The target is a bacterial 5-hydroxyisourate hydrolase: MGKLTTHVLDTANGKPGTNIIISLYQRTDSGSTLIKSTTTNHDGRTDEPLLEGQSLTAGKYELVFETAQYFRAIGVEVDEIPFLDDVVIRFGLNNTEQHYHVPLLVSPYSFSTYRGS

The starting design is a 93-residue minibinder: SRERVSEARLREIRELARRLEGAETLESAREVLEELEKVAHSSPFLGVRRAAKVLLESAEENPEKTRENLEFMRALAREMRERAEAIEAARRQ

The binder's third and fourth helices cover target strands carrying His7, Leu9, Gly14, Pro16, His101 and Leu105, bordered by loops carrying Thr11, Asp43, Arg45, Tyr114 and Ser117. All structures and outcomes here are computed, not measured.

The first variant changes glycine 47 to isoleucine, arginine 50 to leucine and phenylalanine 72 to isoleucine. Gly47 grazes the target's Thr11 loop, Arg50 rests on its Gly14, and Phe72 sits among its His7, Leu9, Pro103, Leu105 and Tyr114. The prediction classes the trio as strongly affinity-reducing. No reliable pose emerges, and the blame cannot be assigned to any one change.

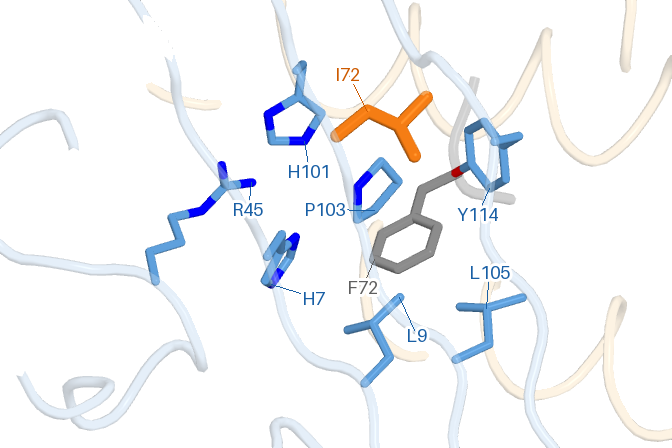
Phenylalanine 72 to isoleucine near target His7, Leu9 and Tyr114, with the old side chain gray, the new one orange and target residues blue. Throughout, dashed lines are the polar contacts of just the one model drawn; the discussion ignores those that don't recur across predictions.

Next is glycine 47 to glutamine, where helix 3 only brushes target Thr11, Ala12 and Gly14. Relative to the start, this makes a better predicted binder, and it becomes the working design. Gln47 lies against target Thr11, the pose shifts, and binder Arg50 hydrogen-bonds to that threonine's backbone. The benefit may come from the repositioning as much as from glutamine itself.

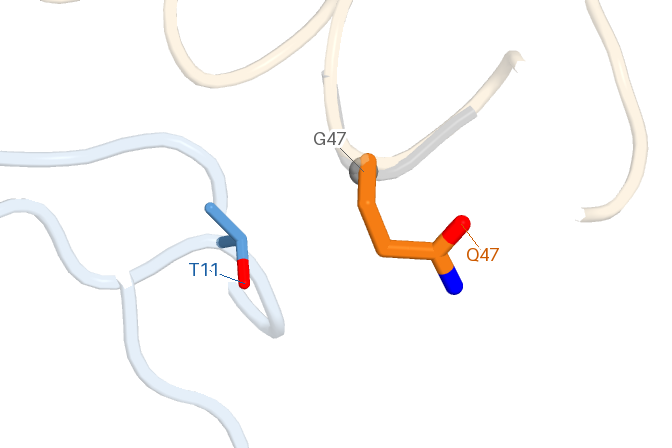
Glycine 47 to glutamine beside target Thr11, with the old binder overlaid on the new pose.

Glutamate 79 to isoleucine alters a helix 4 residue with no steady target contact. The computed binding call is a loss, so glutamate stays. Isoleucine finds no partner either, and binder Glu68 stops resting on target His101. The local contacts do not explain the result.

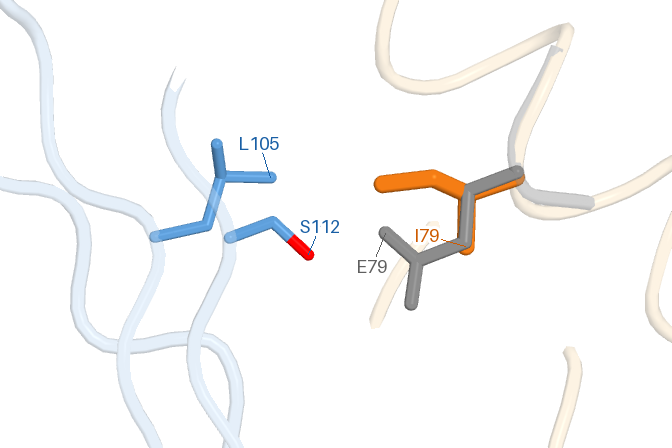
Glutamate 79 to isoleucine near target Leu105 and Ser112, with the old binder overlaid on the new pose.

Valine 48 to leucine lengthens a helix 3 side chain that has no consistent hold on the target. Predicted affinity improves, and the change is kept. Leu48 reaches target Thr11, probably because the extra carbon spans a gap that valine cannot. Other contacts rearrange too, with binder Ala51 settling on target Gly14 and binder Arg67 hydrogen-bonding to target Ser117.

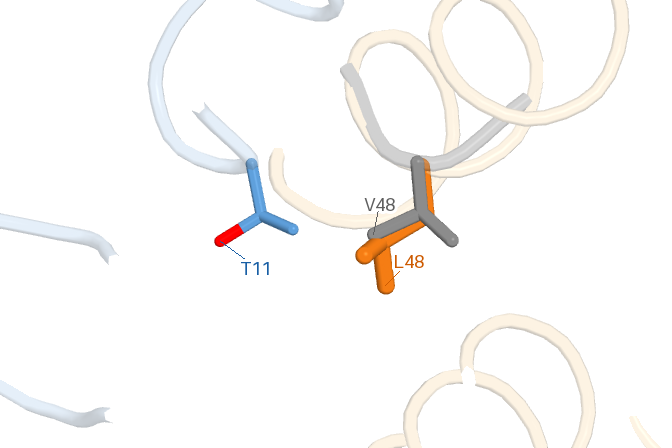
Valine 48 to leucine beside target Thr11.

Arginine 50 to glutamate reverses the charge of a residue lying over target Gly14. It is classed as affinity-reducing in the prediction and is dropped. Glu50 still touches that glycine, so the contacts offer no clear cause, though arginine's length or charge may matter.

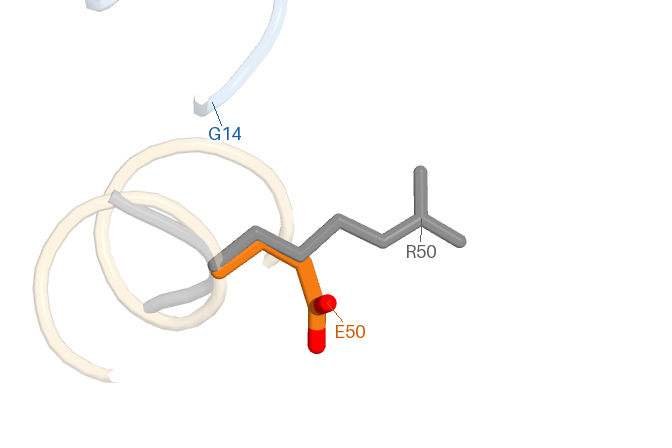
Arginine 50 to glutamate beside target Gly14.

Alanine 51 to glutamate replaces the neighboring methyl group, also against target Gly14. Relative to the working design, the modelled binder is far poorer, with no dependable pose. Glycine lets a helix approach closely, which likely leaves no room to bury a larger, charged group.

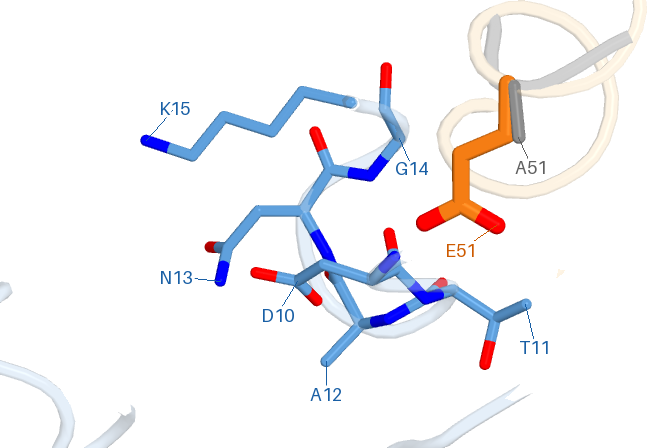
Alanine 51 to glutamate, overlaid on the earlier pose, near target Asp10 through Lys15.

Phenylalanine 72 to tryptophan enlarges the ring nestled among target His7, Leu9, Pro103, Leu104, Leu105 and Tyr114. The predicted call is a large loss. Tryptophan keeps most of those neighbors, but the backbone hydrogen bond to target Tyr114 disappears, the pose shifts, and binder Leu48 and Ala51 lose their packing. The bigger ring seems to lever the binder out of position.

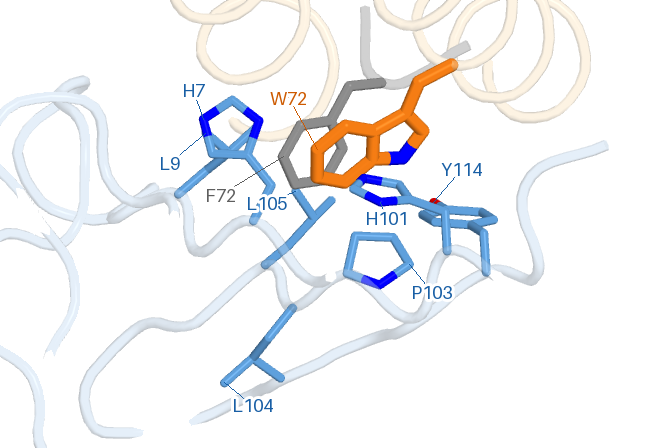
Phenylalanine 72 to tryptophan among target His7, Leu9, Pro103, Leu105 and Tyr114.

One turn along helix 4, leucine 76 to tryptophan replaces a side chain touching target Leu9 and Leu105. Expected affinity is diminished, so leucine stays. Trp76 keeps target Leu105 but trades Leu9 for Thr11, which binder Leu48 no longer touches. The indole may be crowding Leu48 out.

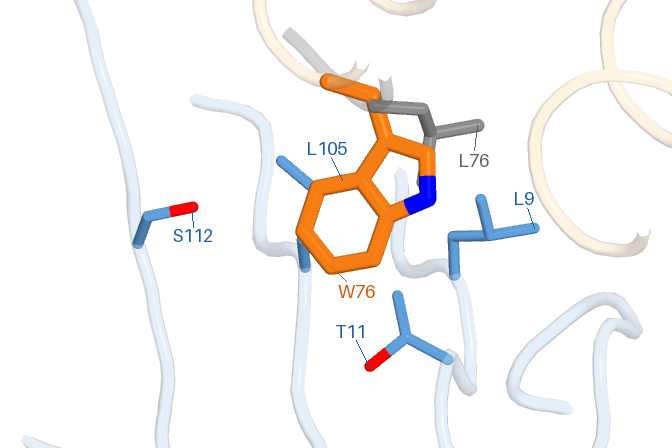
Leucine 76 to tryptophan near target Leu9, Thr11, Leu105 and Ser112.

The next variant combines serine 58 to asparagine, glutamate 68 to histidine and glutamate 71 to serine. Ser58 hydrogen-bonds to target Asp43, Glu68 forms a salt bridge with target Arg45, and Glu71 hydrogen-bonds to target Ser117. The set is predicted to be strongly affinity-reducing. The binder cannot be placed with confidence, plausibly because several polar contacts are disturbed together.

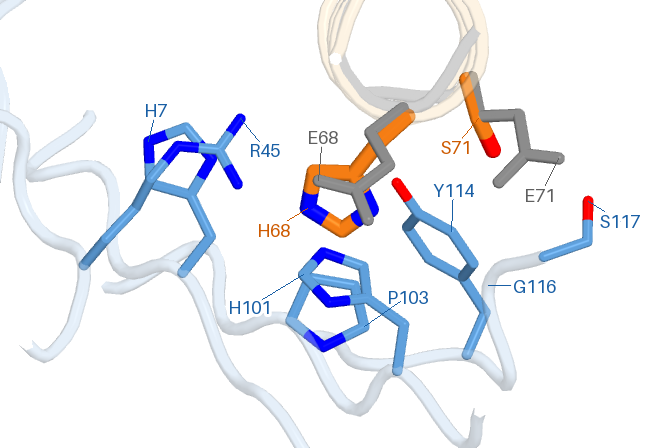
Glutamate 68 to histidine and glutamate 71 to serine, overlaid on the earlier pose, near target Arg45, His101 and Ser117.

Glutamate 68 to leucine changes only the residue that pairs with target Arg45 and leans on target His101. Compared with the working design, this gives a much poorer predicted binder. Leucine preserves the histidine contact but cannot form the salt bridge, suggesting that the charge is what counts here.

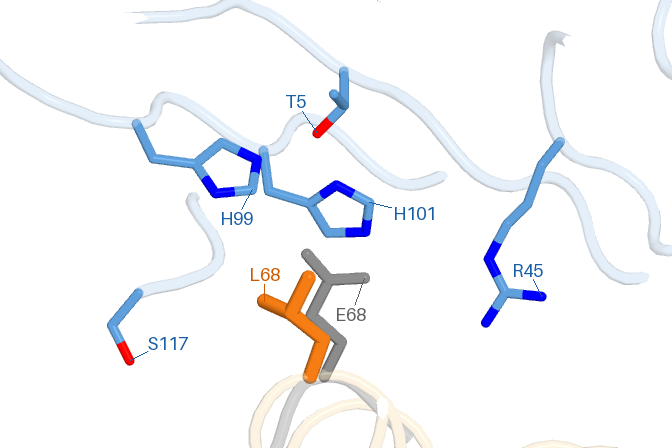
Glutamate 68 to leucine near target Arg45 and His101.

Serine 58 to glutamine extends the helix 3 residue that hydrogen-bonds to target Asp43. The computed call is a large gain, and Gln58 joins the working design. It lies against that aspartate, hydrogen-bonds to its backbone and also bonds to target His7. An amide can both donate and accept hydrogen bonds, and glutamine apparently has the reach to bridge these partners.

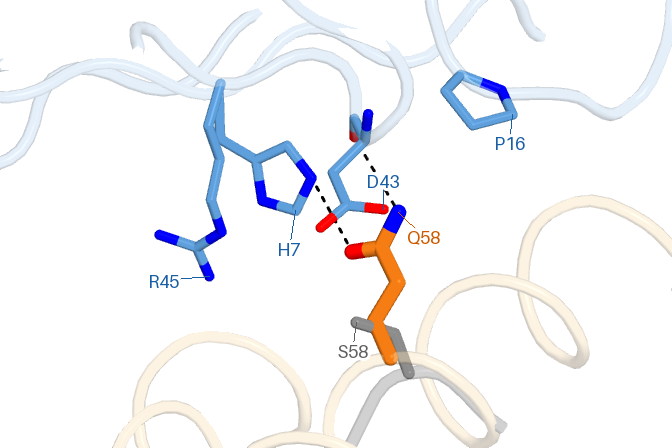
Serine 58 to glutamine near target His7 and Asp43.

Glutamine 58 to tyrosine puts a ring in place of that bridge between target His7 and Asp43. Predicted affinity falls sharply, and no trustworthy pose remains. Tyrosine is probably too bulky and rigid to make the same bonds.

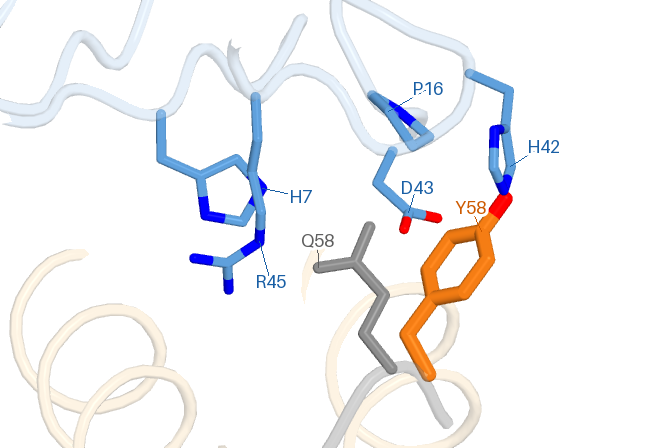
Glutamine 58 to tyrosine near target His7, Pro16 and Asp43.

Glutamine 47 to glycine removes a side chain now resting on target Ala12 and Asn13. The prediction is roughly affinity-neutral, and the working design keeps glutamine. Glycine only skims the loop, so those contacts seem dispensable in this background, perhaps because binder Leu48 and Gln58 now hold the helix in place.

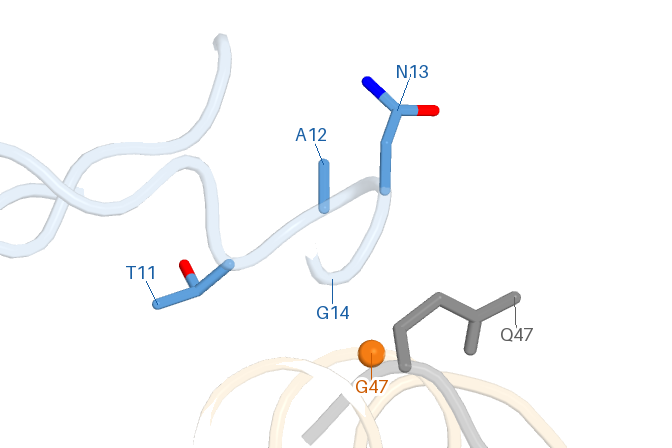
Glutamine 47 to glycine beside target Thr11 through Gly14.

Leucine 48 to valine shortens the side chain touching target Thr11. Relative to the working design, the binder is predicted to be poorer, so leucine stays. Valine again makes no steady contact, supporting the idea that reach matters here.

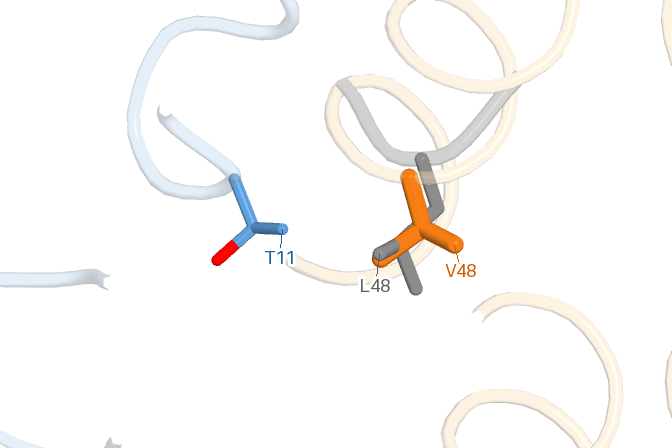
Leucine 48 to valine beside target Thr11.

Another variant combines glutamine 47 to glycine, phenylalanine 72 to glutamate and glutamate 79 to isoleucine. Gln47 touches target Ala12 and Asn13, Phe72 fills the pocket around target His7, Leu9 and Pro103, and Glu79 grazes target Thr11 and Leu105. The predicted call is a gain, and all three changes are carried forward.

Glu72 hydrogen-bonds to target His7 and His101 while keeping the backbone bond to target Tyr114, whereas Gly47 and Ile79 hardly meet the target. A carboxylate suiting a histidine-lined pocket is a plausible explanation, since Gly47 alone was neutral and Ile79 was unfavorable in an earlier background. No variant isolates Glu72, however, so the gain belongs to the combination.

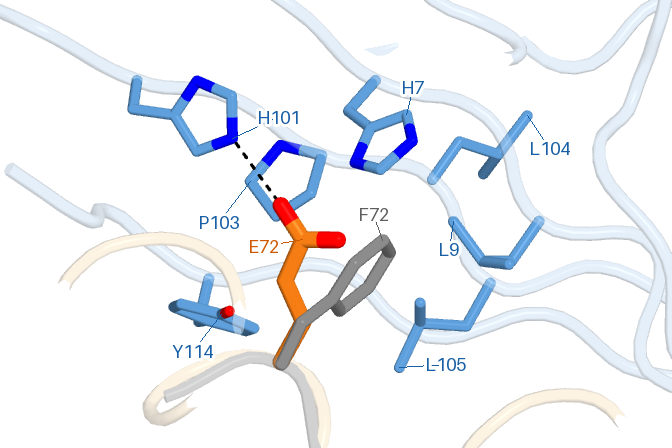
Phenylalanine 72 to glutamate among target His7, His101, Pro103 and Tyr114.

Valine 39 to isoleucine, glycine 47 to proline and glutamine 58 to arginine are tried together. Val39 in helix 2 has no steady target contact, Gly47 skims the target's Thr11 loop, and Gln58 links target His7 and Asp43. Modelled affinity is diminished versus the working design. Ile39 stays out of contact, Pro47 meets target Ala12 and Asn13, and Arg58 forms a salt bridge with target Asp43 but loses glutamine's hydrogen bonds. Binder Glu72 also loses its bond to target His101. Those losses may outweigh the new contacts, though the changes cannot be separated.

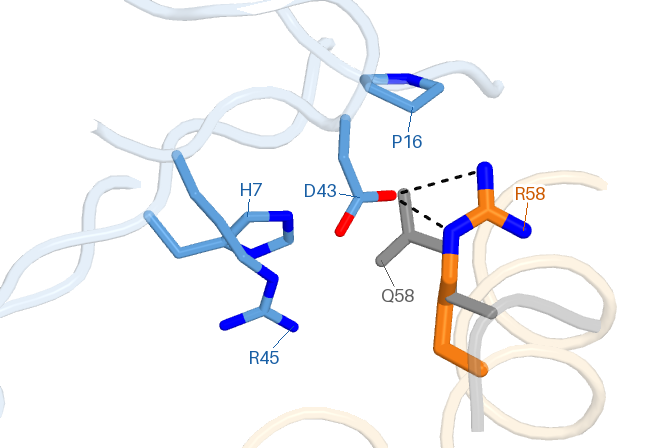
Glutamine 58 to arginine near target His7, Asp43 and Arg45.

The best design overall differs from the start by Leu48, Gln58, Glu72 and Ile79, and is predicted to bind far better: SRERVSEARLREIRELARRLEGAETLESAREVLEELEKVAHSSPFLGLRRAAKVLLEQAEENPEKTRENLEEMRALARIMRERAEAIEAARRQ

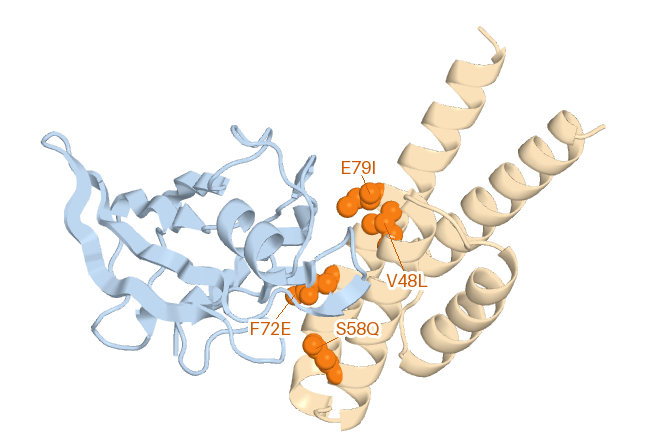
The final complex, with the target pale blue, the binder pale orange and side chains that differ from the start as orange spheres.

On the binder's helix 3, the predictions favor leucine at 48 to reach target Thr11, arginine at 50 and a small alanine at 51 over target Gly14, and glutamine at 58 to bridge target His7 and Asp43. Binder Val54 and Leu55 cover target Pro16 and Leu9 but were never varied. Position 47 accepts glycine or glutamine once Leu48 and Gln58 are present.

On helix 4, they favor glutamate at 68 facing target Arg45 and leucine at 76 against target Leu105. Position 72 takes phenylalanine or, alongside Gly47 and Ile79, a glutamate that engages the target's histidines. They argue against tyrosine at 58, tryptophan at 72 or 76, glutamate at 50 or 51, and giving up the salt bridge at 68.